Engineer: The target is Trafficking protein particle complex subunit, from Mesangiospermae.

Target sequence: MIVCVAVVGHQNNPLYLQSFTEADDALKLHHIVHCSLDVIDERVNNPKRSAPTLNETFLGLLYPTENYKVYGYLTNTKVKFIMVTTDLDVKDADARNFFRKFHAAYVDAVSNPFHVPGKKIASRSFGSRVSTIVKSFGAGTTV

Starting minibinder sequence: SNSMSKAEKEREIAEHARKVAPMMKGWYDEEMVRDFYEIEKENLSPESFAKLIKKIEEVMRENN

This is the structural model for those sequences.
Amino acid sequence: MIVCVAVVGHQNNPLYLQSFTEADDALKLHHIVHCSLDVIDERVNNPKRSAPTLNETFLGLLYPTENYKVYGYLTNTKVKFIMVTTDLDVKDADARNFFRKFHAAYVDAVSNPFHVPGKKIASRSFGSRVSTIVKSFGAGTTV
Amino acid sequence: SNSMSKAEKEREIAEHARKVAPMMKGWYDEEMVRDFYEIEKENLSPESFAKLIKKIEEVMRENN
Repeated sequence: MIVCVAVVGHQNNPLYLQSFTEADDALKLHHIVHCSLDVIDERVNNPKRSAPTLNETFLGLLYPTENYKVYGYLTNTKVKFIMVTTDLDVKDADARNFFRKFHAAYVDAVSNPFHVPGKKIASRSFGSRVSTIVKSFGAGTTV
Repeated sequence: SNSMSKAEKEREIAEHARKVAPMMKGWYDEEMVRDFYEIEKENLSPESFAKLIKKIEEVMRENN
């Protein structure tokens, strides 16, 4: 079950952050998201430890915690996508499919002429589309 | 959610604040700070949000 997703700008500023848990649990998930940015930056800036993909930007599992797995994706414009899940048996193919759908939703949201580049994403349609993608994840359901 | 104790909630607030305060002081411009607070306000309970803001300000003062 996906419990948190994020879009983070090139300067590590959050552009979108949504938890799918109780509000009191959201603090822990937000902290996990912010900690994961250091892992992404290390992989991007340290080629000895990274295996960058020439044809795709899926970073895979960034780090496990006791109760969560954290996955990352980097766009061509250096925007970061982060997905936090309680499902400890997530397959790479399912995580890639999530990010493909999430990226498509992001592109649609930022292509809106009223969206201000580099600013938080306030689109209600983006939020609704993300919720649909999140709810369909990990149940063996293909969309 | 789990039934987190009051002490555990305070610890989580402090850890989050200590992680983000250097970023906010270091390179966030005024609009990035505003966006961060708006995003947190939308996701957190009013009580947790108020405590987070207070703790961030505390951490920033300690680092001055």

Analyst: Every structure and binding outcome discussed here comes from computation, not from measurement.

Engineer: Should the binder mutant with S1H and S48Y be considered a gain-of-binding variant?

Analyst: No, it is predicted to lose binding. Position 1 is at the binder's N-terminal tip and position 48 is in helix 3, and neither holds a lasting contact with the target before or after. The binder is modelled in a different pose, but the contacts don't reveal why, or which substitution is responsible.

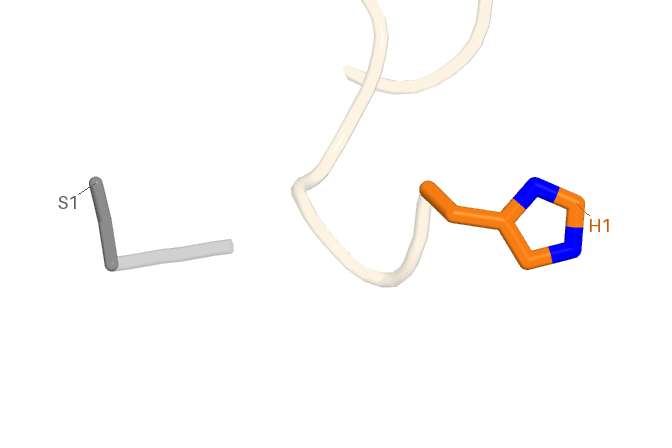
S1H is shown with the old binder laid onto the new pose, the old side chain gray and the new one orange, while target residues, blue in other close-ups, are too distant to draw. Here and below, any dashes link polar atoms that lie close in one sampled model; the discussion ignores those that don't recur across predictions.

Engineer: Label S1R as gain, loss or neutral with respect to binding.

Analyst: A predicted loss. Arginine adds length and positive charge, yet like serine it never settles against the target, so the contacts leave this unexplained. The starting design remains the baseline.

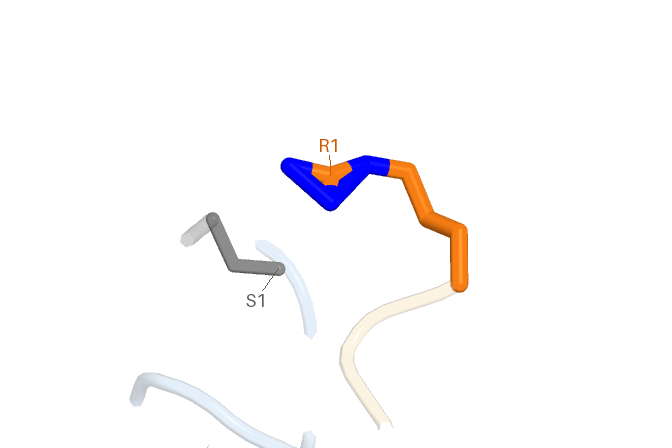
S1R is shown with the old binder laid onto the new pose and no target residue near enough to draw.

Engineer: Is E12L an upgrade?

Analyst: Yes, a large predicted upgrade, and it becomes the baseline. The glutamate in helix 1 only grazes target K28, whereas leucine nestles against target L27, K28 and H31. A hydrophobic side chain probably suits this surface, made of a leucine, a lysine's hydrocarbon stem and a histidine ring. Elsewhere, binder H16 gains a hydrogen bond to target H31, and binder W27 takes up contacts with target N12 and N13 as binder Y28 lets go of them.

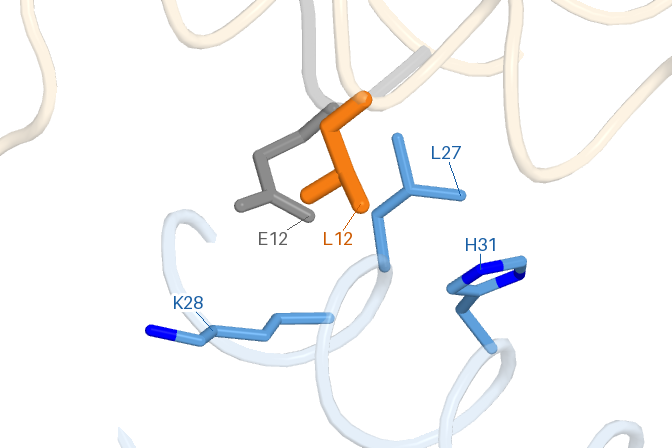
E12L is shown beside target L27, K28 and H31.

Engineer: True or false: E40D with N43F would outperform the baseline in binding the target.

Analyst: False, it is predicted to underperform by a wide margin, and it cannot be placed reliably on the target. In the baseline, both of these helix 2 residues touch target H30. Binder E40 hydrogen-bonds to it, while binder N43 bonds to target Q18 and the backbone of L17 and S19. Aspartate may be too short, and phenylalanine cannot make such bonds, but their effects aren't separated.

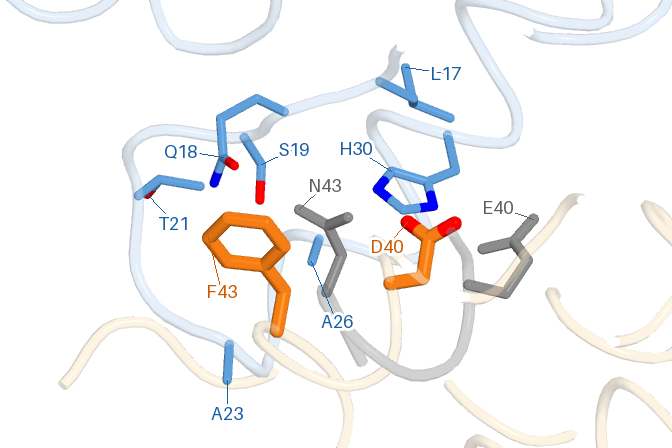
E40D and N43F are laid onto the earlier design's pose, near target L17, Q18, S19 and H30.

Engineer: Is the mutant with D29R and M32D a stronger or weaker binder than the baseline?

Analyst: Far weaker in the prediction, again with no trustworthy placement. Binder M32, in helix 2, rests against target Q11 and N13 in the baseline, while the loop residue D29 has no persistent contact. Trading methionine for a short, charged side chain could spoil that packing, though the charge reversal at 29 may also matter.

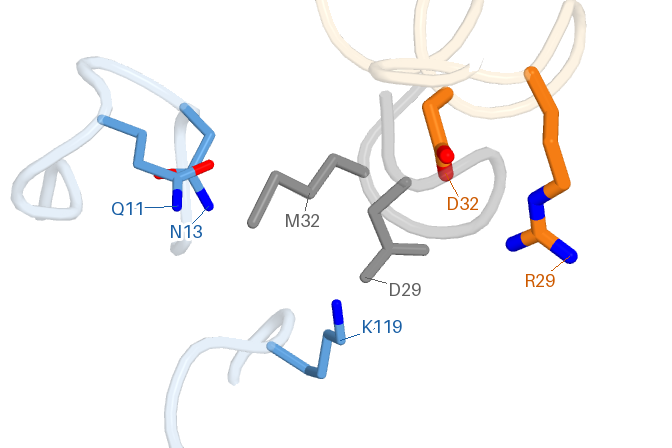
D29R and M32D are laid onto the earlier design's pose, near target Q11, N13 and K119.

Engineer: Should N43E with S48T be considered a gain-of-binding mutant?

Analyst: Yes, it is predicted to gain binding, and both substitutions join the baseline. Glutamate gives up asparagine's bond to the backbone of target L17, keeps those to Q18 and the S19 backbone, and adds bonds to the S19 and H30 side chains. Its longer reach may suit this polar cluster. Threonine at 48 also meets target L27, where serine had no regular partner, so neither substitution earns sole credit.

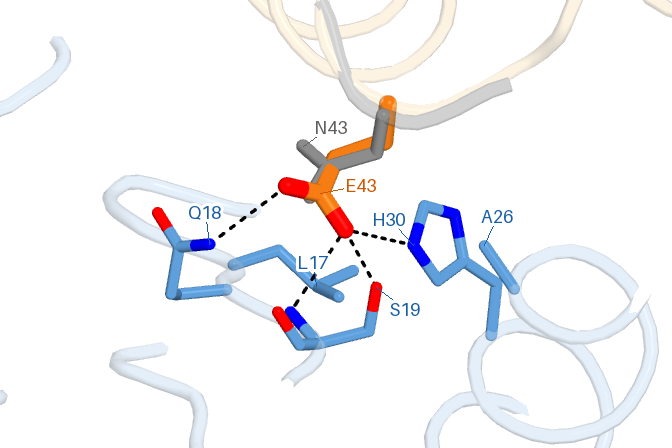
N43E is shown among target L17, Q18, S19, A26 and H30.

Engineer: How would you label Y28L: gain, loss or neutral?

Analyst: Neutral, by prediction, so the baseline keeps tyrosine. Either side chain in this binder loop leans on target Q11, which suggests that the aromatic ring and its hydroxyl offer little that leucine can't.

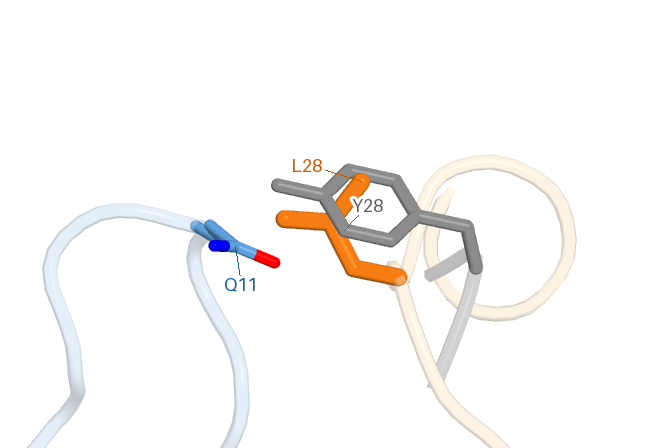
Y28L is shown next to target Q11.

Engineer: Is H16V with I39V an upgrade?

Analyst: No, a steep predicted downgrade. Binder H16, in helix 1, lies against target L27, H30, H31 and H34 and hydrogen-bonds to H31. Valine there retains only the packing against H31. In helix 2, shortening I39 loses target P14 and L15 while keeping L17 and K120. Both smaller side chains probably leave the interface underfilled, though the share of each is unknown.

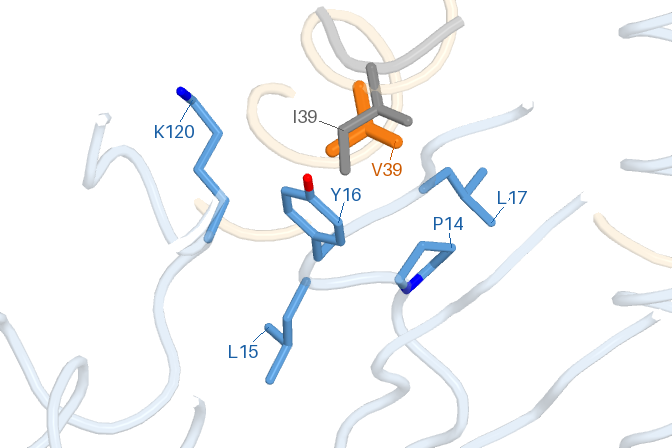
I39V is shown with target P14, L15, Y16, L17 and K120.

Engineer: True or false: H16L with E40L would bind better than the baseline.

Analyst: False, it is expected to underperform. Leucine at 16 still touches target H30, H31 and H34, but loses L27 and the hydrogen bond to H31. Leucine at 40 stays against target H30 without bonding to it. Since much of the packing survives, these target histidines may prefer polar partners.

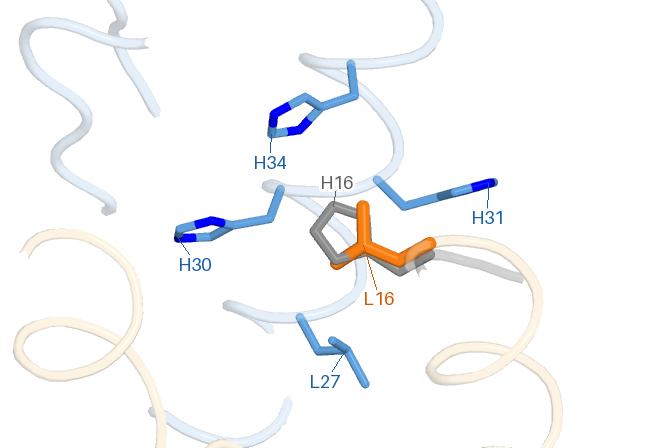
H16L is shown against target L27, H30, H31 and H34.

Engineer: Is the K9R mutant a stronger or weaker binder than the baseline?

Analyst: Neither, it is modelled as about on par, and lysine stays. Both side chains reach from helix 1 to form a salt bridge with target D24, so either positive group appears to serve.

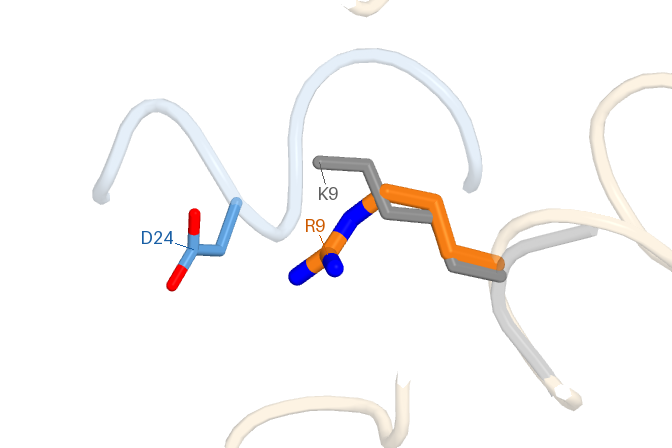
K9R is shown beside target D24.

Engineer: Should N63L count as a gain-of-binding mutant?

Analyst: No, it is predicted to lose a great deal of binding. Position 63 sits at the end of helix 3, and neither asparagine nor leucine stays in touch with the target. The contacts don't account for the drop.

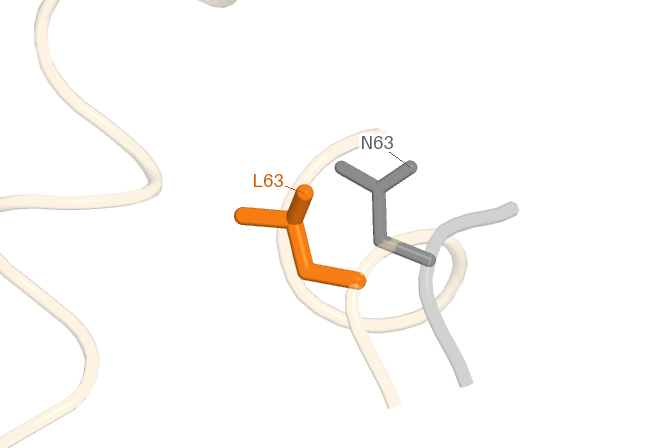
N63L is shown with no target residue close enough to draw.

Engineer: Label Y28G together with N63L as gain, loss or neutral.

Analyst: A predicted gain, and both enter the baseline. Glycine removes the loop residue's contact with target Q11, and binder L63 still has no partner on the target. Because N63L alone does so poorly, the improvement points to Y28G, at least alongside L63. Glycine may let the loop adopt a more favorable backbone shape, but the contacts themselves give no explanation.

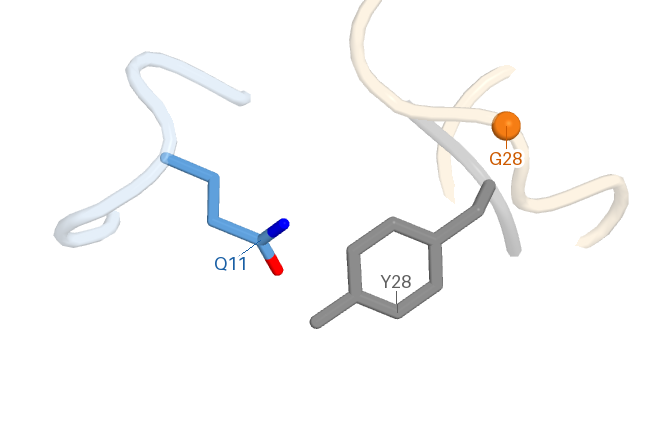
Y28G is shown near target Q11.

Engineer: Is E31D with F36L an upgrade?

Analyst: No, more of a sidegrade in the prediction, and neither is kept. Both sit in helix 2. Aspartate preserves the salt bridge to target K119, and leucine holds on to target P14 while losing phenylalanine's contact with H34. Keeping the charge at 31 and the hydrophobic character at 36 seems to be enough.

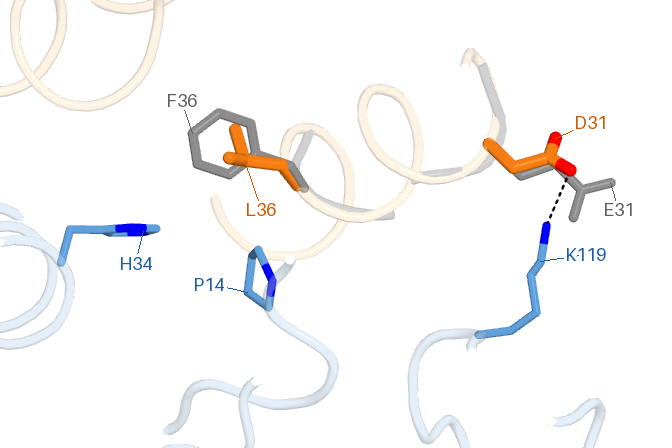
E31D and F36L are shown with target P14, H34 and K119.

Engineer: True or false: H16F with E43Y would outperform the baseline.

Analyst: False, its computed binding falls short. Phenylalanine covers the same target residues as binder H16 but cannot hydrogen-bond to target H31. Tyrosine lies along target L17, Q18, S19 and H30 and bonds to the L17 backbone, yet loses glutamate's bonds to S19 and H30. The missing polar contacts at either position are a plausible cause.

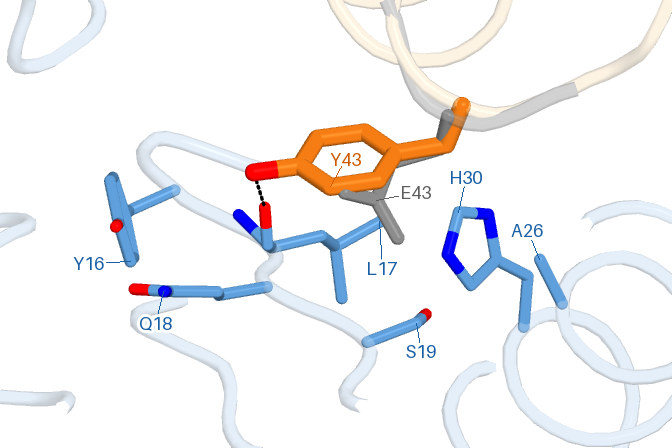
E43Y is shown among target Y16, L17, Q18, S19, A26 and H30.

Engineer: Does E43L alone make a stronger or weaker binder?

Analyst: Weaker, according to the prediction. Leucine fits against target L17, Q18 and H30, but glutamate's hydrogen bonds to S19 and H30 are gone. As a lone substitution, it is more direct evidence that packing probably can't replace hydrogen bonding here.

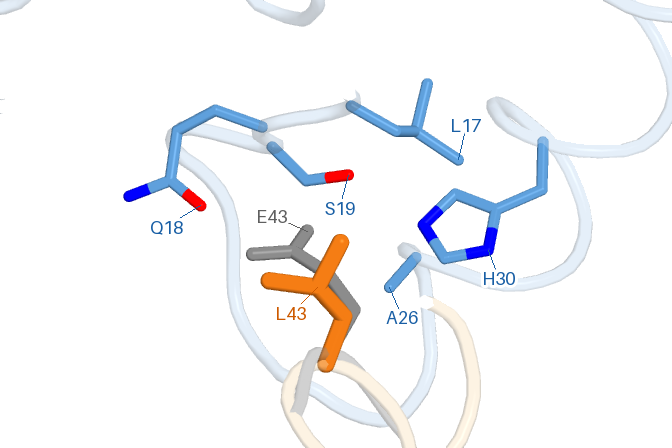
E43L is shown among target L17, Q18, S19, A26 and H30.

Engineer: Should I39W be considered a gain-of-binding mutant?

Analyst: No, the predicted effect is neutral. Tryptophan keeps isoleucine's contacts with target P14, L15, L17 and K120 and extends to Y16. Meanwhile binder D35 loses its hydrogen bond to the backbone of target K120, and binder E38 no longer packs against that lysine. These changes may cancel, and isoleucine stays.

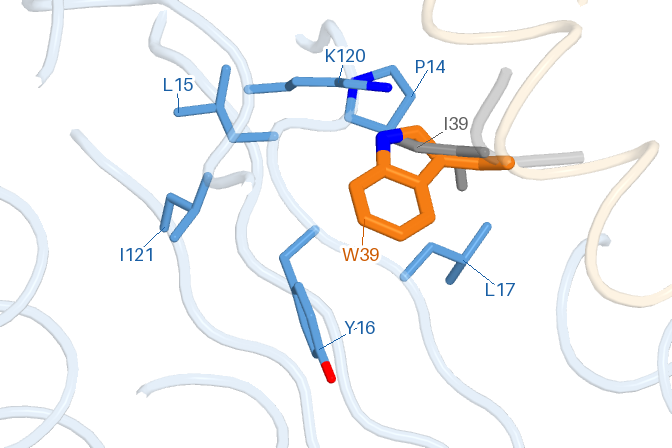
I39W is shown with target P14, L15, Y16, L17, K120 and I121.

Engineer: Is I39Y a gain, a loss or neutral for binding?

Analyst: Neutral, as modelled. Tyrosine retains isoleucine's partners, reaches target Y16 and hydrogen-bonds to the backbone of target L15. Binder D35 and E38 give up the same contacts with target K120 as they do with tryptophan. There seems to be room for a large ring but no net reward, so the baseline is unchanged.

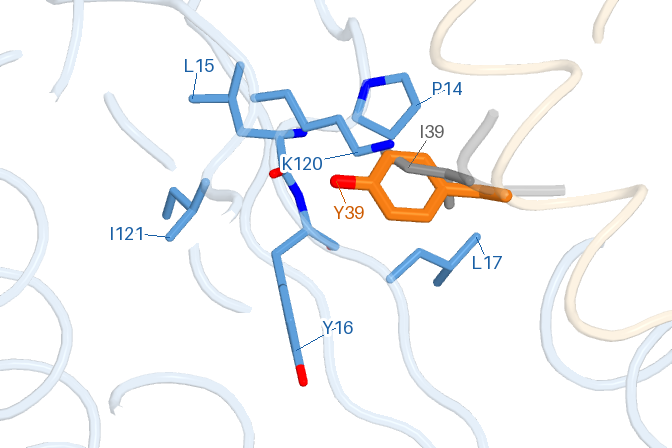
I39Y is shown with target P14, L15, Y16, L17, K120 and I121.

Engineer: Which design ranks best overall?

Analyst: The one carrying E12L, Y28G, N43E, S48T and N63L. It is predicted to bind far better than the starting design, and its interface is modelled with confidence.

Final sequence: SNSMSKAEKERLIAEHARKVAPMMKGWGDEEMVRDFYEIEKEELSPETFAKLIKKIEEVMRELN

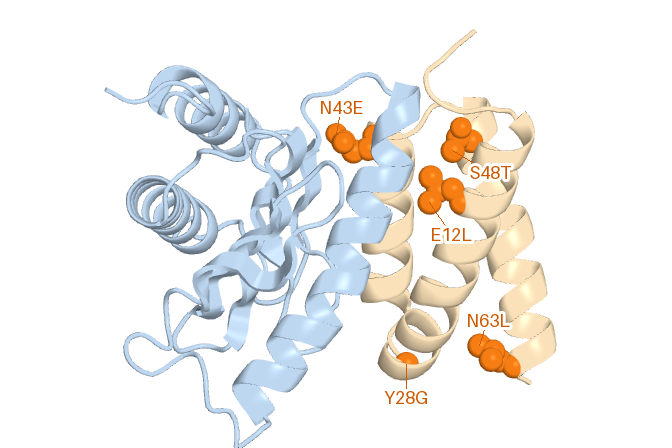
The whole final complex is shown with the target pale blue, the binder pale orange and the side chains that differ from the start as orange spheres.

Engineer: What does this target want from a binder?

Analyst: Along binder helix 1, the predictions favor a hydrophobic side chain at 12, where leucine covers target L27, K28 and H31 and gives the clearest gain from a lone substitution. They also favor histidine at 16, which combines broad packing with a hydrogen bond to target H31, although its replacements all come paired with other substitutions. At 9, lysine and arginine serve about equally opposite target D24.

Along helix 2, they favor glutamate at 43 for bonding to target S19 and H30. Paired substitutions also suggest keeping glutamate at 40 beside target H30, and methionine at 32 against target Q11 and N13. Position 39 accepts isoleucine or a large aromatic over target P14, L15 and L17. Either acidic residue at 31 can pair with target K119, with phenylalanine or leucine at 36 against target P14. In the loop between the helices, glycine is favored at 28, at least with leucine at 63.

The predictions argue against shrinking 16 and 39 together, and against trading the hydrogen-bonding side chains at 16, 40 and 43 for hydrophobic or bulky aromatic ones. They also disfavor D29R with M32D, S1R, S1H with S48Y, and N63L without Y28G. Several of those positions lack any lasting contact with the target, so a residue outside the interface is not automatically safe to change.